# Swaps in a minibinder against an ABC transporter ATP-binding protein

The target is an ABC transporter ATP-binding protein from Actinomycetes, or possibly one domain of it.

Target sequence: AVDRALHAADAAPLAGRAWSSLSGGERQRVHVARALAQEPELLLLDEPTNHLDVSAQLALLAFVRDLGTTTVAALHDLNLAAAFCEHVVVLSGGHLAAAGHPREVLRPALLREVYGVDADVLEHPRTGRPVIAFHEPAPRTAPAPVPAGEA

Starting binder sequence: SLEELKEYYIERGKKFFSEETINRILNSVDDEFEIRYIVPKDLSREQIRIAMILIALAILERRRRRR

Computed backbone of the complex, before any changes:
């Protein structure tokens, strides 16, 4: 059963199949429910929040968190990882940059070094979990042409 | 078997990750956590999937060793 669950989840449960008759959030919840009907020991979710609005993303991740089934998910959104996971693995350029609890991993130094961004890391007032406040990146250095008579 | 599946994905992973990185990924997990997120930077979808599977196999292997 464990080996079959791993093979079946090799690209995430049904993530590559399109179901155009439902909203994105509805399709993802159905997708997760189908995987759970097999009673797997572990779920693999490959970018499960893609194409969802913020409400659907939060609902999906809260649903997954509350199931109690061990889950490994790939997410690009650092704030979703900070809000919902117990253990984050940051992979960059073929290297493991950090692993551990989001509070220990998602710090301004790592964000600068790995993502090239400045950020403050705040504490969510209701949950105590990290919240990343990103600063606007510096503009690119291709300045506007100098108008005649201004130089 | 779990060991055979782990070895298969380690070999596939060597096309994208150094052996040292693969070992760090395999040793980065704890079987007590229910939810683990990979936050990739500059990785292809195939690289992400291999990393996810390696982490999953590491979790399952640790659970088998425990009682």
């Amino acid at each position: 059963a464990v080996d079959r669950a791993l093979h079946a989840a090799d690209a995430a449960p049904l993530a590559g199949r399109a179901w155009s008759s439902l909203s994105g959030g509805e399709r993802q919840r159905v997708h997760v429910a189908r995987a759970l009907a097999q009673e797997p020991e572990l779920l693999l979710l490959d970018e499960p929040t893609n194409h969802l609005d913020v409400s659907a993303q939060l609902a999906l991740l809260a649903f997954v968190r509350d199931l109690g089934t061990t889950t490994v998910a790939a997410l690009h959104d650092l704030n979703l990882a900070a809000a919902f996971c117990e253990h984050v693995v940051v992979l960059s350029g073929g290297h493991l940059a950090a692993a551990g609890h989001p509070r220990e991993v998602l710090r301004p130094a790592l964000l600068r070094e790995v993502y090239g961004v400045d950020a403050d890391v705040l504490e969510h007032p209701r949950t105590g979990r990290p919240v990343i406040a990103f600063h606007e990146p510096a503009p690119r250095t291709a300045p506007a042409p100098v108008p005649a008579g201004e130089a | 078997s779990l060991e055979e599946l782990k070895e298969y994905y380690i070999e596939r992973g060597k096309k994208f990750f150094s052996e040292e990185t693969i070992n760090r990924i395999l040793n980065s997990v704890d079987d007590e956590f229910e939810i683990r997120y990979i936050v990739p930077k500059d990785l292809s979808r195939e690289q992400i999937r291999i990393a996810m599977i390696l982490i999953a196999l590491a979790i399952l292997e640790r659970r088998r060793r425990r009682r």

Every structure here is computed, and every gain, loss or lack of change is an estimate rather than a measurement.

## Round 1: E34K

Binder E34, in the loop before the binder's strand, hydrogen-bonds to target T70 and, through its backbone, to target T71 and E86. Reversing its charge leaves predicted binding about the same. Lysine loses the bonds to T70 but keeps the backbone links, which suggests that the glutamate side chain adds little. The starting design stays.

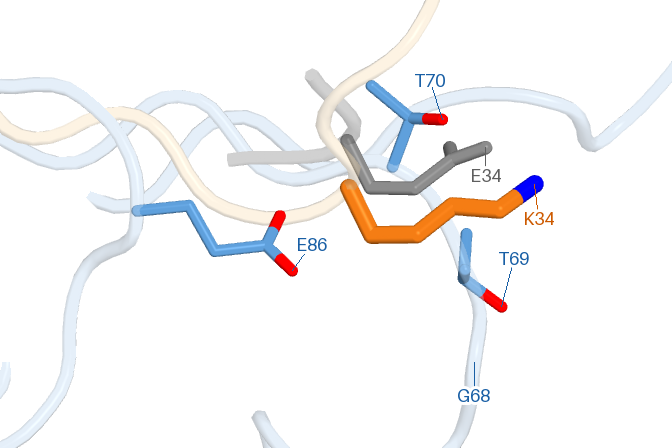
E34K near target G68, T69, T70 and E86, with the old side chain gray, the new one orange and target residues blue. Throughout, dashed lines are the polar contacts of just the one model drawn; some don't hold up in repeat predictions, and the text doesn't count them.

## Round 2: Y37F

On the binder's strand, Y37 rests against target A73, L75, A81, F84 and C85, and its backbone pairs with target H87 and V89. Removing the hydroxyl makes no real difference to the prediction, so tyrosine stays. Phenylalanine retains only the A73 contact, and binder I35 loses its backbone pairing with H87. The contacts do not explain why these losses cost so little.

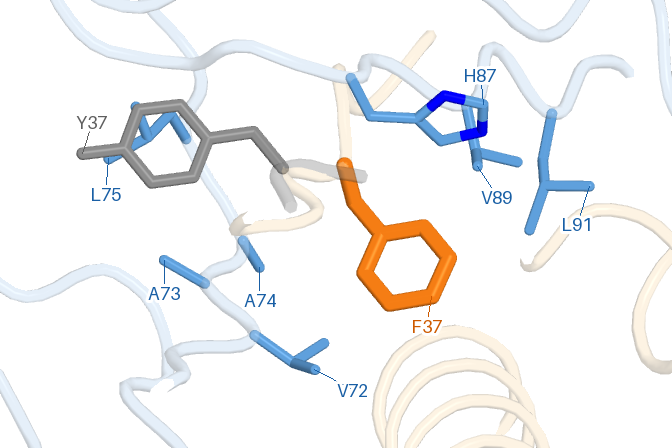
Y37F with target V72 through L75, H87, V89 and L91.

## Round 3: P40N

Binder P40, farther along the strand, leans on target H76. With asparagine here, the design comes out level in the prediction and is set aside. The new residue only grazes target L75, L91 and Y115, and hydrogen bonds from binder T21 to target G94 and binder V39 to Y115 disappear. The proline ring seems dispensable.

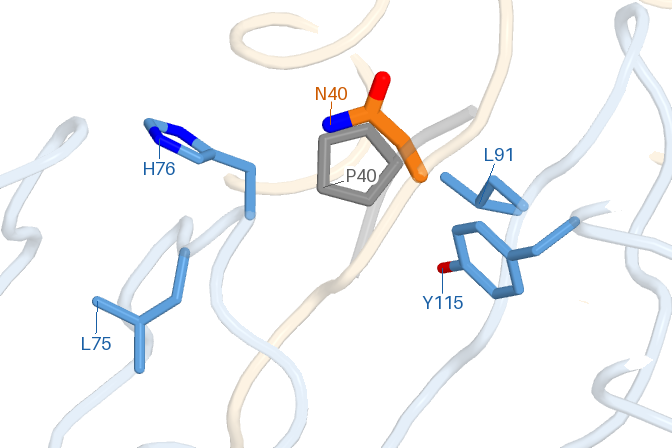
P40N beside target L75, H76, L91 and Y115.

## Round 4: I38N

Binder strand residue I38 touches target L91 and shares backbone hydrogen bonds with target A73 and L75. The asparagine variant is predicted to bind far worse and is dropped.

N38 keeps only the A73 pairing. Binder E34 also loses its bonds to target T70 and E86, while binder R36, V39 and K41 gain contacts. A polar amide is probably costly in this hydrophobic spot, where it would give up water without finding good partners.

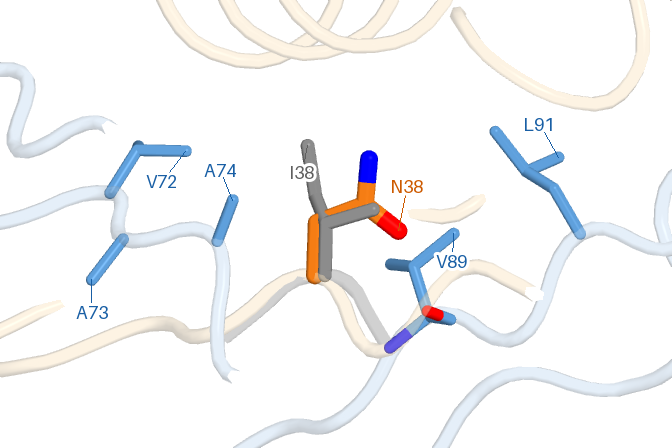
I38N among target V72, A73, A74, V89 and L91.

## Round 5: R36V

Binder R36, also on the strand, lies against target H87 and pairs its backbone with target T71 and A73. With valine, the modelled interface improves, and this becomes the best design so far.

V36 keeps the same partners. Elsewhere, binder R49 gains a salt bridge to target D10, while binder F33 leaves target E86 and binder E34 releases target T70. These shifts offer no clear explanation. Valine's branched side chain favors strand geometry, so it may support the pairing better than a long, charged arginine.

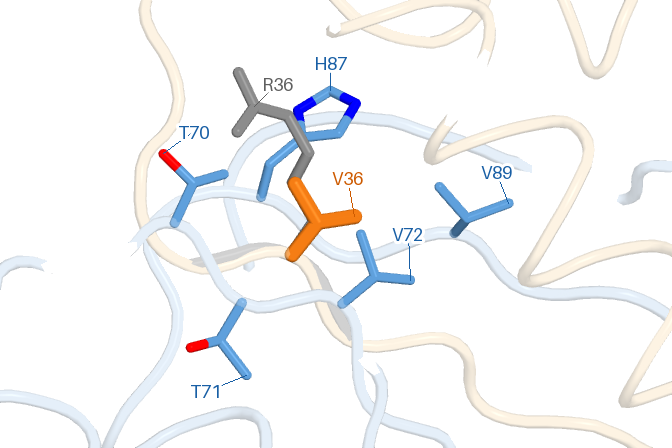
R36V with target T70, T71, V72, H87 and V89.

## Round 6: R49Q

In the design carrying R36V, R49 on the binder's third helix forms a salt bridge with target D10. Predicted binding holds steady with glutamine, and the swap is not kept. Q49 hydrogen-bonds to target D46 instead, so a neutral polar contact may stand in for the charged one.

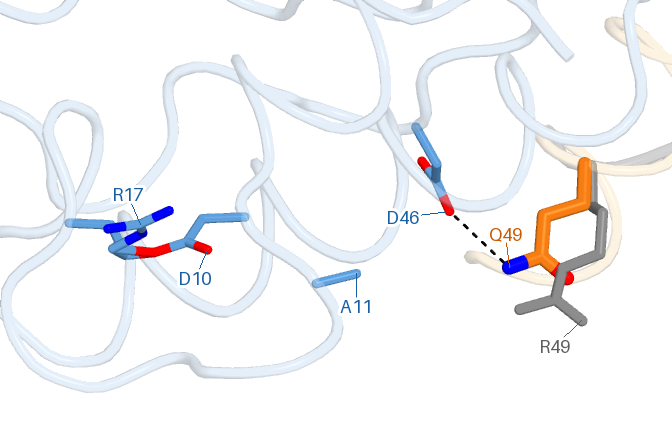
R49Q near target D10, A11, R17 and D46.

## Round 7: F17Y

The ring of binder loop residue F17 sits against target G94. Adding a hydroxyl leaves the modelled interface about as good as before. Tyrosine makes the same contact, and its hydroxyl apparently finds no partner on the target. F17 stays.

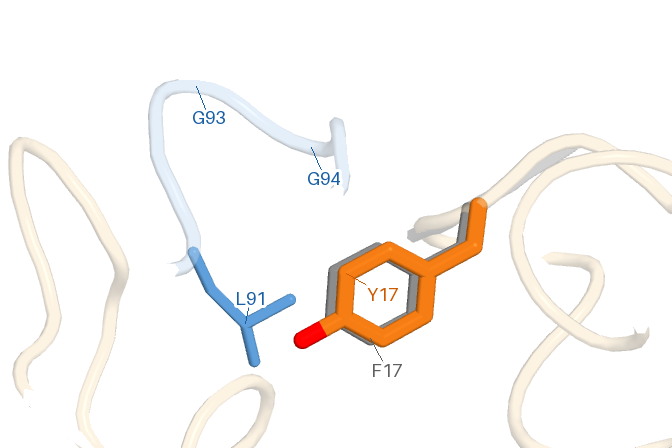
F17Y beside target L91, G93 and G94.

## Round 8: E34A

Binder E34 now bonds to target T71 and E86 only through its backbone, with its negative charge close to that of E86. Trimming it to alanine produces a tie in the prediction, so glutamate remains. The backbone bonds survive and the like-charge pairing goes, suggesting that any repulsion is mild.

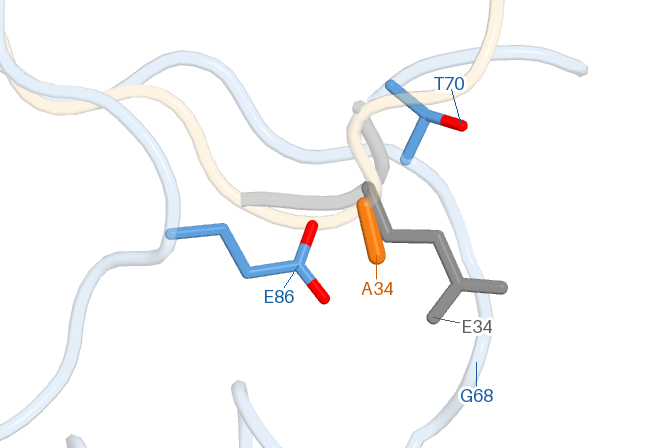
E34A near target G68, T70 and E86.

## Round 9: E34W

The same binder glutamate, with its backbone links to target T71 and E86, becomes a bulky tryptophan. The variant is expected to bind about equally well and is not adopted. W34 keeps those links, lies against target R65 and E86, and adds a hydrogen bond to E86. Extra contact at this polar spot may merely replace interactions with water.

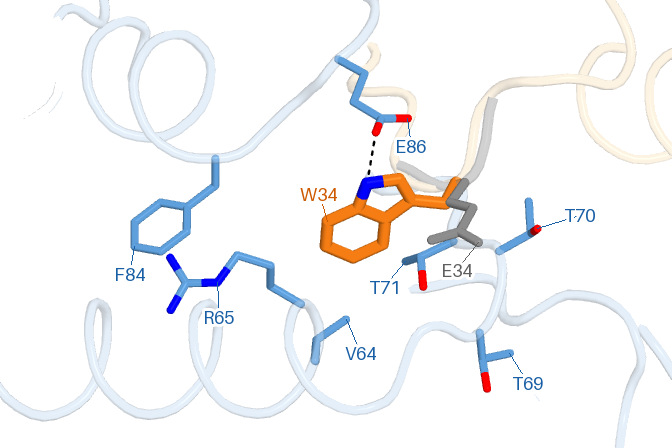
W34 from the E34W swap, with target residues including R65, T70, T71 and E86.

## Round 10: I35L

At the start of the binder's strand, I35 touches target C85 and pairs with the backbone of target E86 and H87. Leucine comes out neither ahead nor behind in the prediction, and I35 stays. L35 preserves these contacts, reaches target R65 and T71, and adds a bond from its backbone to E86. The site seems to accept either hydrophobic shape.

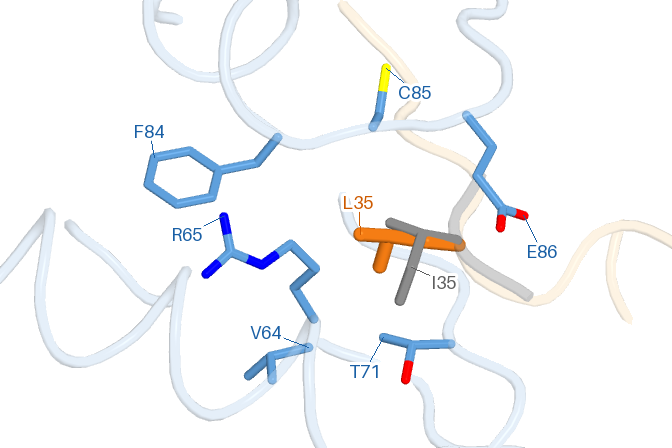
I35L among target V64, R65, T71, F84, C85 and E86.

## Round 11: E32P

Binder E32, in the loop leading to the strand, only brushes target E86. Proline has no appreciable effect on predicted binding and is not carried forward. It skims target T70, with small rearrangements at binder E34, I35 and R63. This position is probably too peripheral for the lost charge or added stiffness to matter.

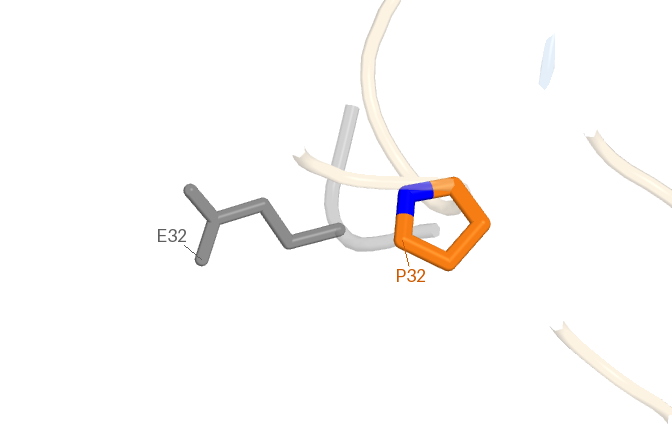
E32P, with no target residue close enough to be drawn.

## Round 12: L57K

On the binder's third helix, L57 makes only glancing contact with target L6. Predicted binding is weaker with lysine, so leucine stays. K57 has no consistent target partner, although binder R67 gains a salt bridge to target E41. The contacts hardly account for the decline; leucine may help the binder's own packing in a way a charged residue cannot.

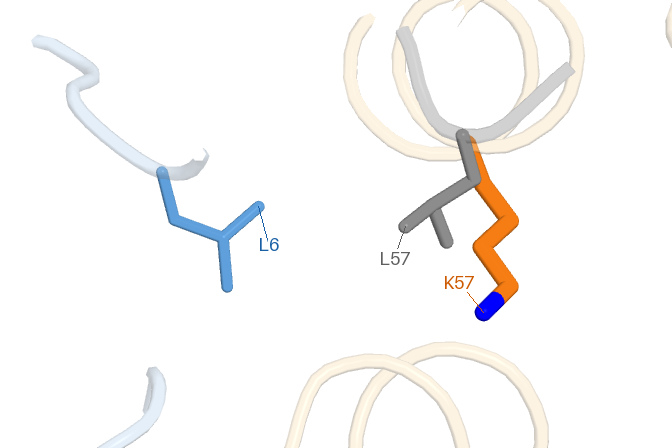
L57K near target L6.

## Round 13: V39E

Binder strand residue V39 nestles against target L78 and V88, while its backbone bonds to target V89, L91 and Y115. With glutamate, the modelled interface deteriorates, and the swap is discarded.

All those contacts vanish, and E39 ends up near the like charge of target E47. Binder P40 also leaves target H76, and binder K41 loses its pairing with target G93. The likely cause is that a carboxylate cannot settle into valine's hydrophobic site and displaces this part of the strand.

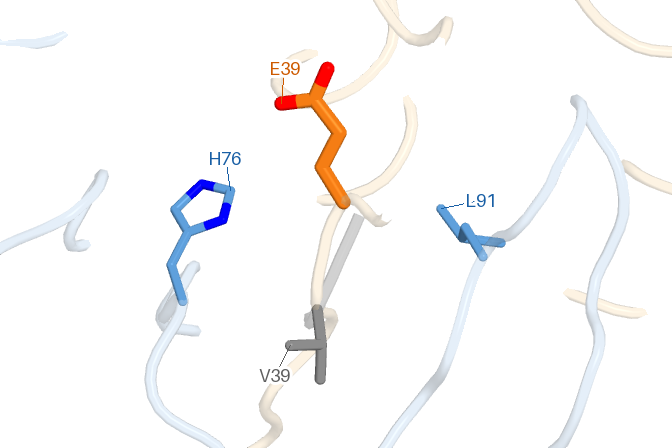
V39E near target H76 and L91, with the old binder laid onto the new pose.

## Round 14: D42P

Just past the strand, binder loop residue D42 has only marginal contact with target G93. The proline variant comes out far behind in the prediction and is dropped. P42 makes no lasting target contact, and neighboring binder K41 loses its backbone pairing with G93. Proline restricts backbone angles and lacks an amide hydrogen, so it may distort the turn out of the strand.

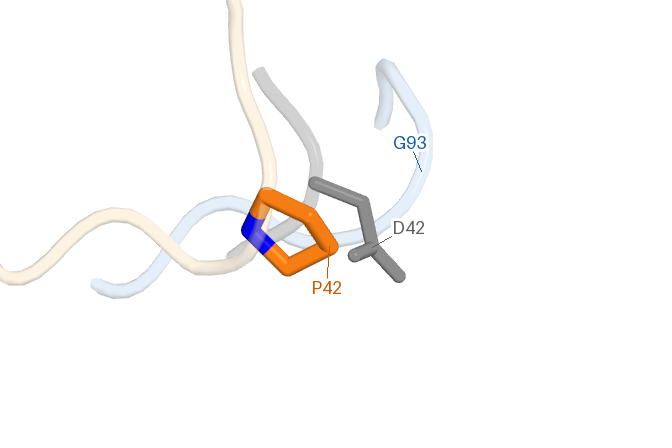
D42P beside target G93.

## Round 15: K41L

Binder K41 ends the strand, pairing with the backbone of target L91 and G93 and lying along target S92, V114 and Y115. Predicted binding is essentially unchanged with leucine, and lysine stays. L41 reproduces every contact, suggesting that the positive charge is unnecessary.

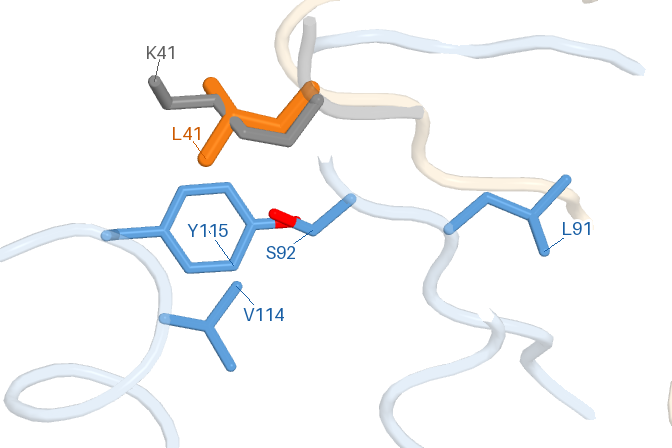
K41L with target L91, S92, V114 and Y115.

## Round 16: K41Q

Glutamine now replaces binder K41, which bonds to target L91 and G93 and touches target S92, V114 and Y115. The prediction is again level, and the swap is not kept. All contacts persist. Since charged, hydrophobic and neutral polar residues fare alike, backbone pairing probably matters more here than side-chain chemistry.

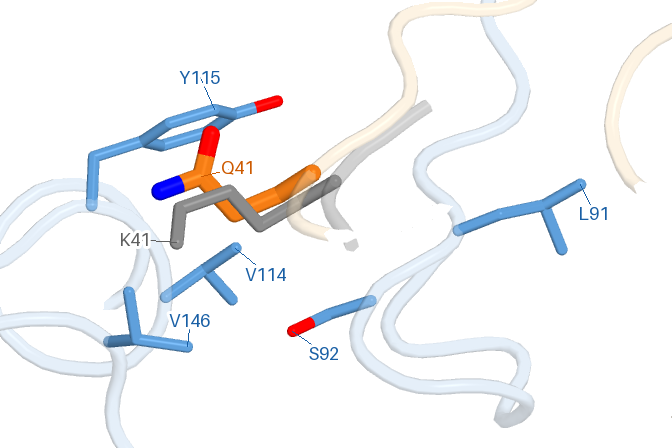
K41Q with target L91, S92, V114, Y115 and V146.

## Round 17: Y37G

Glycine removes the whole side chain of binder Y37, which contacts target A73, L75, A81, F84 and C85. The result is expected to be a stronger binder, and Y37G joins R36V in the best design so far.

G37 keeps the backbone pairing with target H87 and V89. The ring's contacts are gone, and binder M52 no longer touches target A73 or A74, so added contact cannot explain the gain. Perhaps an aromatic ring crowds this site and glycine lets the strand sit with less strain. That would also fit Y37F, which keeps the bulk and brings no benefit.

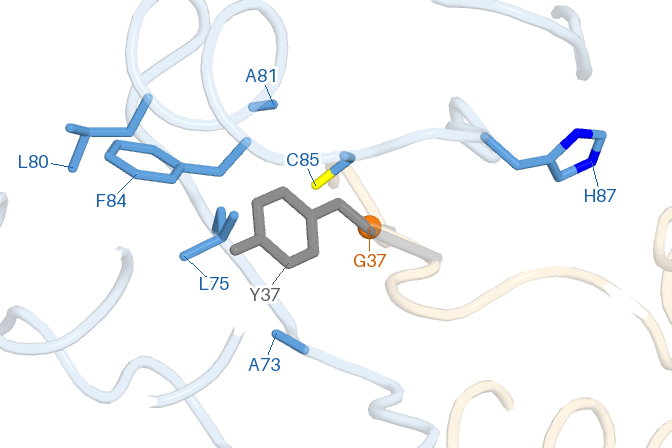
Y37G among target A73, L75, L80, A81, F84, C85 and H87.

## Round 18: L43F

In the design carrying R36V+Y37G, binder loop residue L43 rests on target L91 and S92. Enlarging it to phenylalanine weakens predicted binding, so leucine stays. The ring keeps both partners and extends to target G93 and G94, while binder V39 loses contact with target V88 and gains a bond to target Y115. The extra bulk may nudge the strand out of its preferred position.

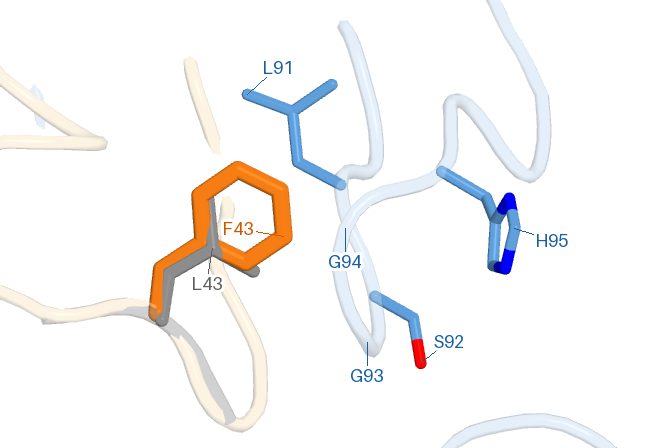
L43F beside target L91 through H95.

## Round 19: E34K

Lysine is tried again at binder E34, now alongside R36V+Y37G, where the glutamate's backbone bonds to target T71 and E86 and its charge sits near E86. The design is predicted to bind about as well as the best design so far and is not adopted. K34 keeps the backbone bonds but forms no salt bridge, and binder M52 regains target A74. As with alanine and tryptophan, side-chain identity seems to matter little.

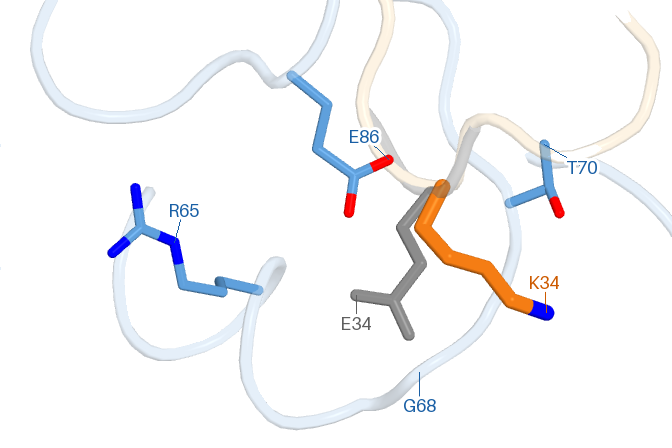
E34K near target R65, G68, T70 and E86.

## Final design: R36V+Y37G

The best design overall carries R36V+Y37G. It is predicted to bind far better than the starting design, and its interface is modelled with confidence.

Final binder sequence: SLEELKEYYIERGKKFFSEETINRILNSVDDEFEIVGIVPKDLSREQIRIAMILIALAILERRRRRR

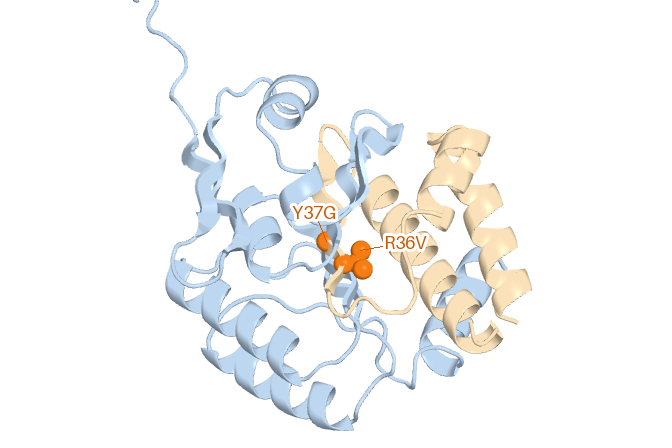
The whole final complex, with the target pale blue, the binder pale orange and the R36V and Y37G positions as orange spheres.

## What this target wants from a binder

The predictions favor a binder strand, positions 35 to 41, whose backbone pairs with target T71, A73 and L75 on one side and target E86, H87, V89, L91 and G93 on the other. Along it they prefer valine over arginine at 36, glycine over an aromatic ring at 37, and hydrophobic side chains at 38 and 39, next to target V72 and L91 and target L78 and V88, respectively. Binder position 35 takes isoleucine or leucine, while 34 and 41 accept varied side chains with their backbone bonds intact.

The binder's third helix adds hydrophobic contact through M52, I55, A56, I59 and L60, around target L42, L44 and V72, and binder R45 and R49 form salt bridges with target D46. Of these binder residues only R49 is tested, and glutamine does about as well.

The predictions disfavor a polar amide at binder position 38, a negative charge at 39, proline at 42, a bulky ring at 43 and lysine at 57. Positions 42 and 57 matter despite scarcely meeting the target. Overall, the predictions appear to favor a comfortably seated strand over additional side-chain contact.